# Substitutions in a nanobody against a HicB-like antitoxin

The target is a bacterial HicB-like antitoxin domain-containing protein.

Target sequence: MVDTAAARSALECGSEAAAAAALANGMRYVVIIEKGASSFGAYVPDLPGCAAVGETREEALRLIRKAVDLHVSSMREHGDPLPEPTSSTEYVQV

Starting nanobody, numbered sequentially like the target: QVQLVESGGGLVQVGGSLRLSCVVSGSVSSILLMGWYRQAPGKRREMVADILSNGKTYYAGSVKGRFTISRDNAKKTSYLQMNNVKPEDTGVYYCRLIASDDYWGQGTQVTVSS

The structures and binding effects that follow, however plausible, are computed predictions and have not been measured.

## Round 1: I98W

The I98W substitution in the nanobody's CDR3 is predicted to be highly detrimental to binding. The original isoleucine rests against K66 and L70 on a target helix, where it can meet both the leucine and the nonpolar stem of the lysine. With tryptophan, the nanobody cannot be placed reliably on the target. Both residues are hydrophobic, so the likely difficulty is fit: a broad, rigid indole is a poor replica of a compact, branched side chain. The starting design is kept.

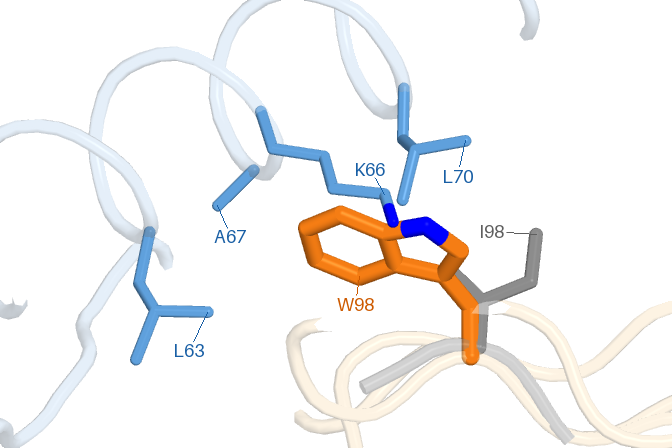
I98W laid onto the earlier design's pose near target L63, K66, A67 and L70, with the old side chain in gray, the new one in orange and target residues in blue. Only one of the repeated predictions is pictured each time, with dashes for its possible hydrogen bonds; the text follows the consensus of the predictions, so the two can differ.

## Round 2: N54W

On a first look, N54W in CDR2 seems to hurt predicted binding. The asparagine lies against G49, in a target loop, and H71, on the helix. The tryptophan variant has no well-defined binding mode. A small polar residue may suit this junction of loop and helix better than a large aromatic one, and N54 stays.

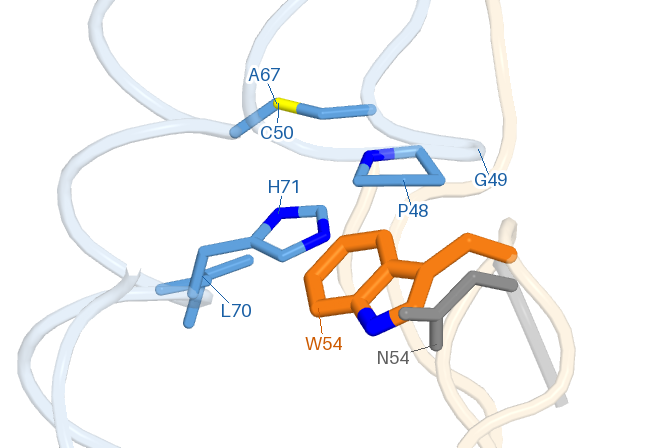
N54W beside target P48, G49, C50, A67, L70 and H71.

## Round 3: L33K

Modelled engagement of the target is essentially unchanged by L33K in CDR1. The leucine touches target L70, and so does the lysine. Lysine's methylene groups can probably supply similar nonpolar contact while its charged tip remains in solvent. With no clear gain, the substitution is not carried forward.

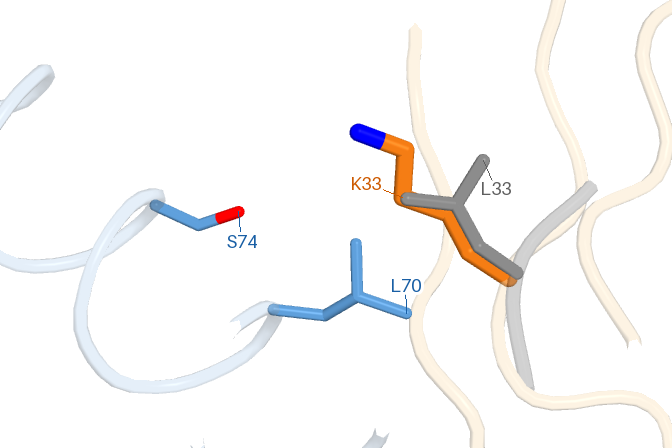
L33K beside target L70 and S74.

## Round 4: S30F

For S30F, also in CDR1, the prediction is better binding. The serine contacts target A52 and forms a hydrogen bond to the backbone of V53. Phenylalanine gives up that bond but lies across A51, A52 and V53 of the target strand. Elsewhere, nanobody S53 loses its hydrogen bond to the backbone of target G49.

The small, nonpolar side chains of this strand offer a good surface for a ring, and burying them apparently outweighs the lost bonds. The S30F variant becomes the best design so far.

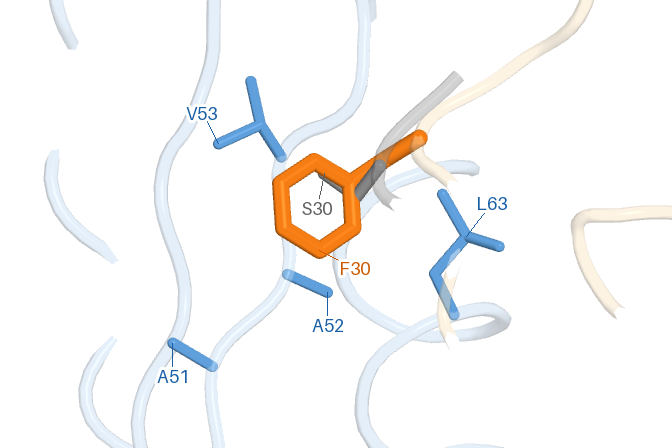
S30F beside target A51, A52, V53 and L63.

## Round 5: I98W with F30 in place

Evaluated on the new background, I98W receives a strongly detrimental computed verdict. The isoleucine still sits against target K66 and L70, and replacing it again leaves the complex without a dependable arrangement. The added contact in CDR1 evidently does not compensate for the disturbance in CDR3, so I98 is retained.

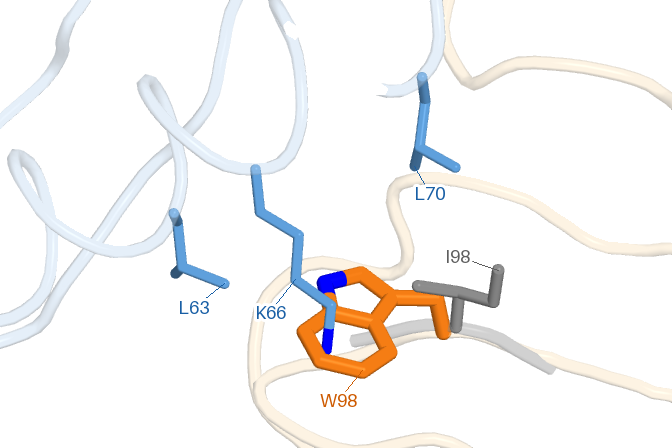
I98W laid onto the earlier design's pose near target L63, K66 and L70.

## Round 6: S29R

S29R in CDR1 appears to hurt predicted binding severely. The serine only grazes target E59 and L63. Arginine might be expected to pair with the glutamate, yet no convincing complex emerges. Such light original contacts do not explain so large a loss, although the loop may need a small residue here. S29 stays.

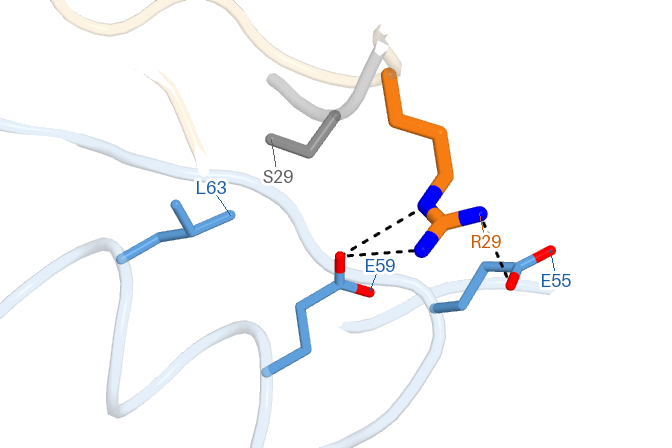
S29R beside target E55, E59 and L63.

## Round 7: Y58G

With Y58G in CDR2, modelled engagement of the target wanes sharply. The tyrosine lies against S74 and H78 toward the end of the target helix and forms a hydrogen bond with D80 in the following loop. Glycine removes both the ring and its hydroxyl, and the nanobody's position becomes uncertain. This suggests that tyrosine anchors this side of the interface, though the substitution cannot distinguish the roles of its two parts. Y58 is kept.

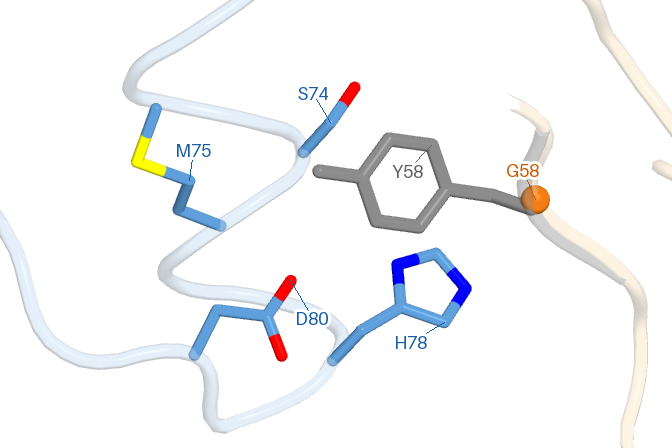
Y58G laid onto the earlier design's pose near target S74, M75, H78 and D80.

## Round 8: F30G

The computed call on F30G is much worse binding. The phenylalanine covers target A51, A52 and V53, whereas the glycine variant settles into no reliable orientation. Glycine offers neither the ring's nonpolar surface nor the original serine's hydroxyl, and it may also loosen CDR1. The best design so far keeps F30.

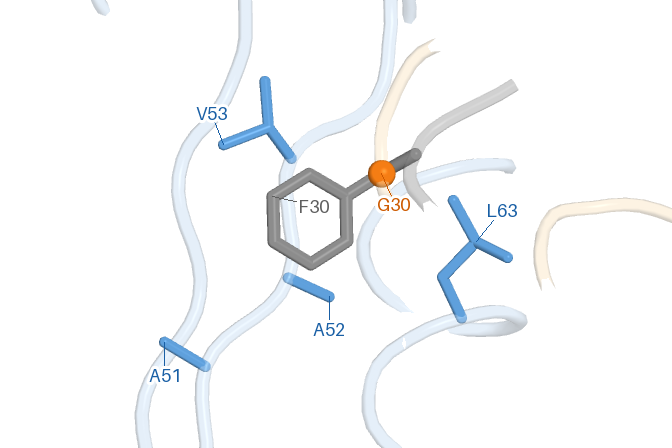
F30G beside target A51, A52, V53 and L63.

## Round 9: I98L

The I98L variant is judged highly detrimental to predicted binding. Isoleucine's contacts with target K66 and L70 give way to a complex too uncertain to interpret. Leucine has the same composition as isoleucine but branches one carbon farther from the backbone. Together with the tryptophan results, this suggests that the position depends on shape, for meeting the helix or supporting CDR3, and that hydrophobicity alone is insufficient. I98 remains.

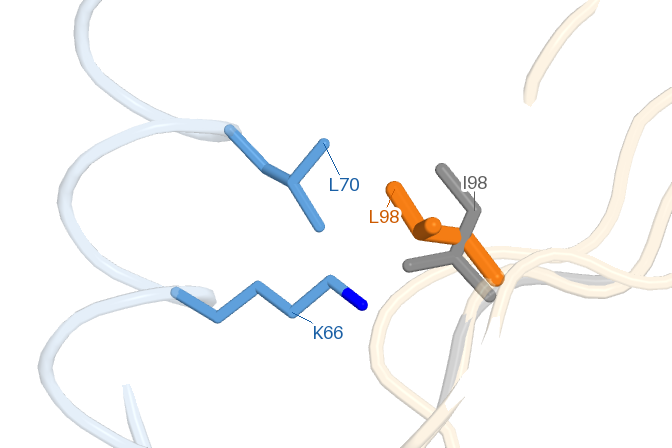
I98L laid onto the earlier design's pose near target K66 and L70.

## Round 10: L52F

L52F in CDR2 looks to help predicted binding greatly. The leucine contacts only target H71, while phenylalanine reaches L70, H71 and S74, spanning a turn of the helix. Elsewhere, nanobody L33 loses contact with target L70, and nanobody N54 loses a hydrogen bond that it makes to the backbone of target P48 in the preceding design.

The flat ring probably covers this face of the helix more completely, offering nonpolar surface to the leucine and an aromatic partner to the histidine. The variant carrying both S30F and L52F becomes the best design so far.

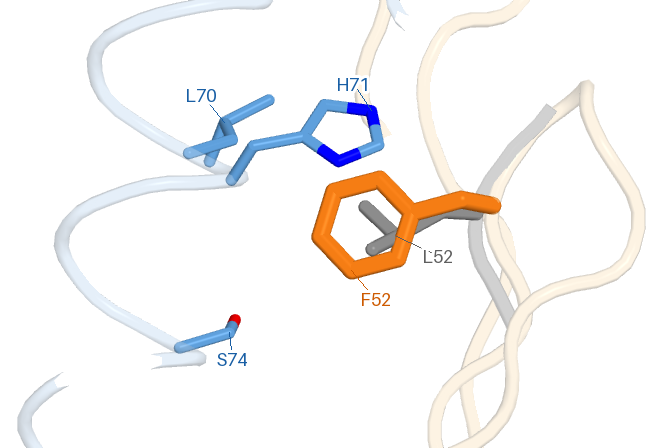
L52F beside target L70, H71 and S74.

## Round 11: L32E

Predicted engagement of the target falls steeply with L32E in CDR1. The leucine nestles against target L63, K66, A67 and L70, a largely nonpolar stretch of the helix. With glutamate, no trustworthy binding mode is found. Although K66 offers a nearby positive charge, the likely cost of burying a carboxylate and losing leucine's close fit is greater. L32 is retained.

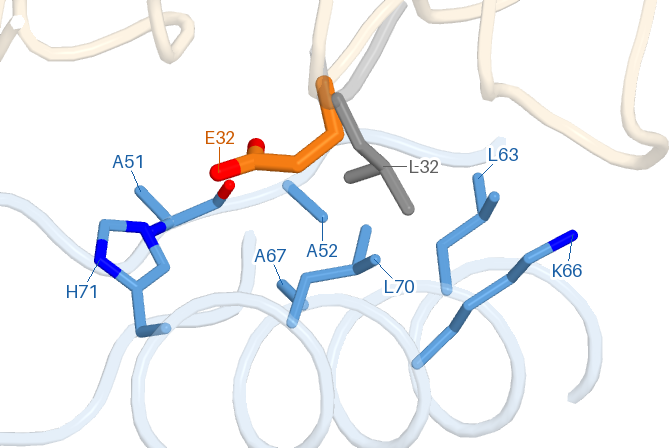
L32E laid onto the earlier design's pose near target A51, A52, L63, K66, A67, L70 and H71.

## Round 12: S29V

For S29V, the computed result is far worse binding. The serine's faint contacts with target E59 and L63 are replaced by a valine contact with E55. That exchange does not readily account for the size of the loss. Valine and arginine are both bulkier than serine and lack its hydroxyl, so either feature could matter to the conformation of CDR1. The serine is kept.

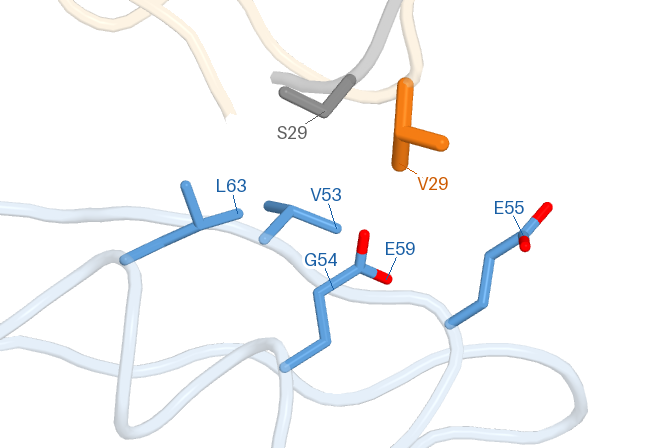
S29V beside target V53, G54, E55, E59 and L63.

## Round 13: Y58L

Assessment of Y58L returns a strongly detrimental prediction. In the best design so far, the tyrosine rests against target S74, H78 and D80 and is hydrogen-bonded to the aspartate. The leucine variant has no clear placement on the target. Leucine supplies nonpolar bulk, but presumably lacks the reach and the hydrogen bond donor that this site calls for. Y58 stays.

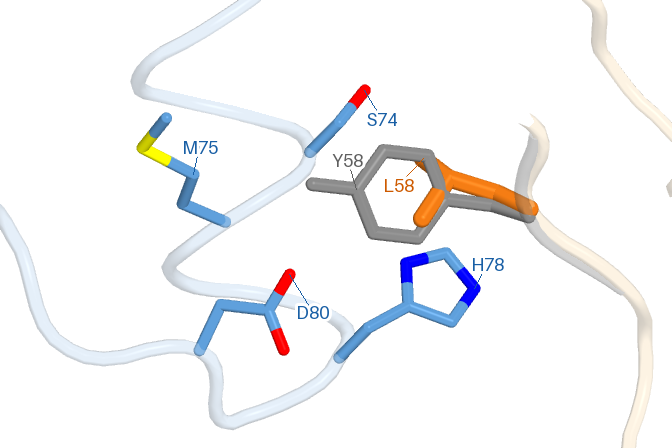
Y58L laid onto the earlier design's pose near target S74, M75, H78 and D80.

## Round 14: S53T

S53T in CDR2 seems neutral for predicted binding. The serine, whose hydrogen bond to target G49 disappeared in round 4, now just brushes target A51. Threonine makes no persistent contact with the target. The position appears peripheral enough to accept an extra methyl group without benefit, and the substitution is not adopted.

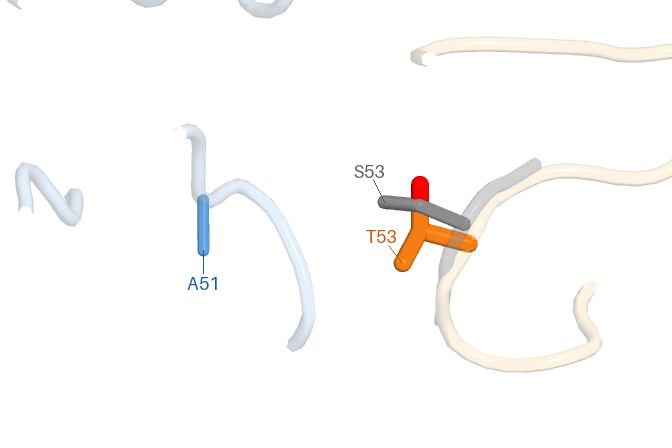
S53T beside target A51.

## Round 15: Y58F

Modelled engagement weakens greatly in the Y58F variant. Tyrosine's contacts with target S74, H78 and D80 are lost, and the nanobody adopts a different orientation, with the phenylalanine against target P45. Because this substitution removes only the hydroxyl, it points to the hydrogen bond with D80 as an important part of the original arrangement. Glycine and leucine cannot form that bond either. Tyrosine is retained.

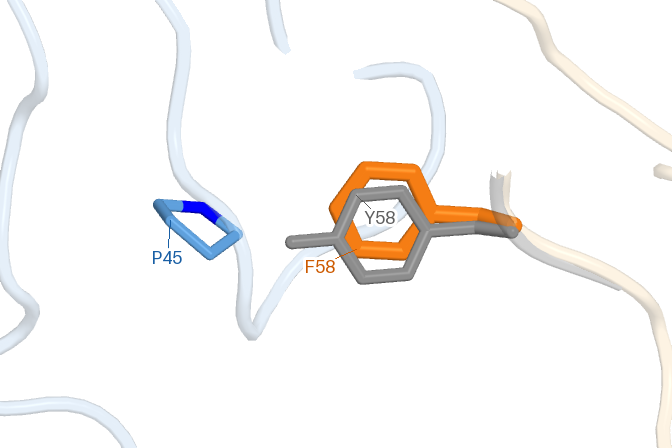
Y58F near target P45, with the old binder laid onto the new pose.

## Round 16: S100V

The prediction for S100V in CDR3 is much poorer binding. The serine forms a hydrogen bond to target K66 through its backbone, and the valine variant yields no credible complex. Valine has the same backbone groups, so the effect is probably indirect. Its branched side chain may disfavor the loop shape that presents the backbone to the lysine. S100 stays.

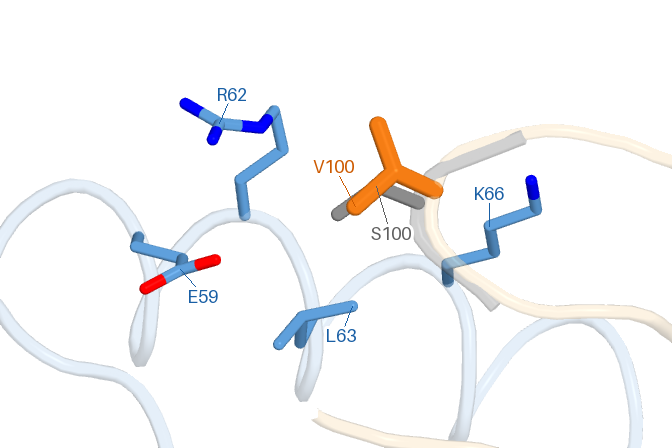
S100V laid onto the earlier design's pose near target E59, R62, L63 and K66.

## Round 17: L32F

L32F is computed to be highly detrimental. Leucine fits against target L63, K66, A67 and L70, but the variant binds in another orientation in the model, with phenylalanine against target E34, K35, G36, S39, F40, G41 and V53. These new contacts accompany a much poorer result overall. Taken with L32E, this suggests that the original site needs a side chain that is both nonpolar and of about leucine's size and shape. L32 is kept.

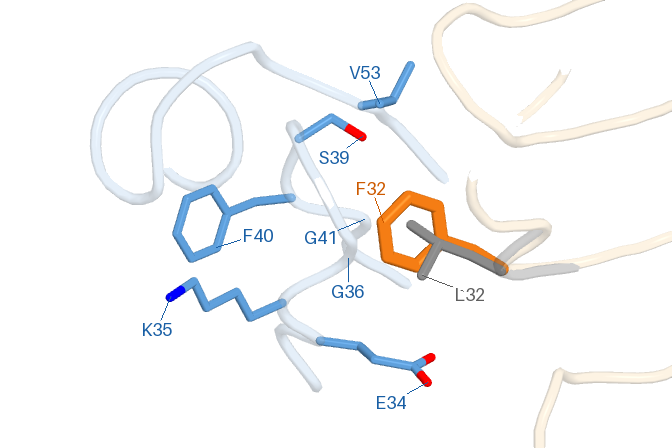
L32F near target E34, K35, G36, S39, F40, G41 and V53, with the old binder laid onto the new pose.

## The final design

The best design overall carries S30F and L52F. It is predicted to bind far better than the starting nanobody, and its interface is modelled with confidence.

Final sequence: QVQLVESGGGLVQVGGSLRLSCVVSGSVSFILLMGWYRQAPGKRREMVADIFSNGKTYYAGSVKGRFTISRDNAKKTSYLQMNNVKPEDTGVYYCRLIASDDYWGQGTQVTVSS

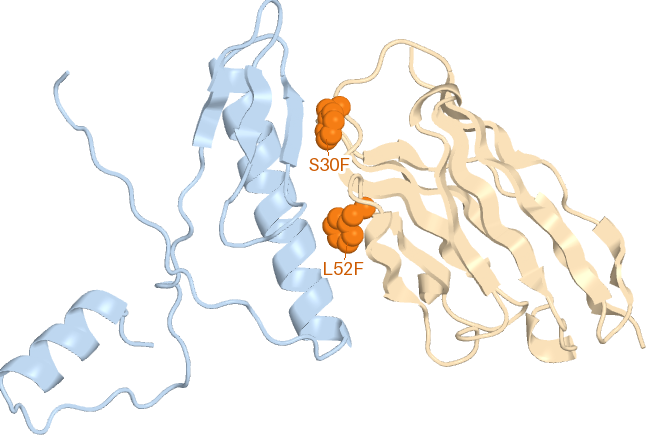
The whole final complex, with the target in pale blue, the binder in pale orange and the side chains that differ from the start as orange spheres.

## What this target wants from a binder

The predictions favor close nonpolar coverage of the target helix from L63 to S74 and of the neighboring strand. Phenylalanine suits nanobody position 52, against target L70, H71 and S74, and position 30, which in the final complex lies on target A52 and V53. Positions 32 and 98, both against target K66 and L70, favor leucine and isoleucine respectively.

Polar contacts flank this core. Target K66 forms hydrogen bonds with the backbone of nanobody A99 and S100 and a salt bridge with nanobody D102. Target D80 pairs with nanobody K56 and accepts a hydrogen bond from nanobody Y58, where the predictions favor the whole tyrosine, hydroxyl included. The contributions of the two salt bridges remain untested.

The models argue against charge or a ring at nanobody position 32, tryptophan or even leucine at 98, glycine at 30, and bulkier replacements for S29, N54 and S100. Lysine at 33 and threonine at 53 are tolerated without gain. The predicted improvements come from extending an existing contact with a phenylalanine ring while keeping the closely fitted residues and the polar contacts to target K66 and D80.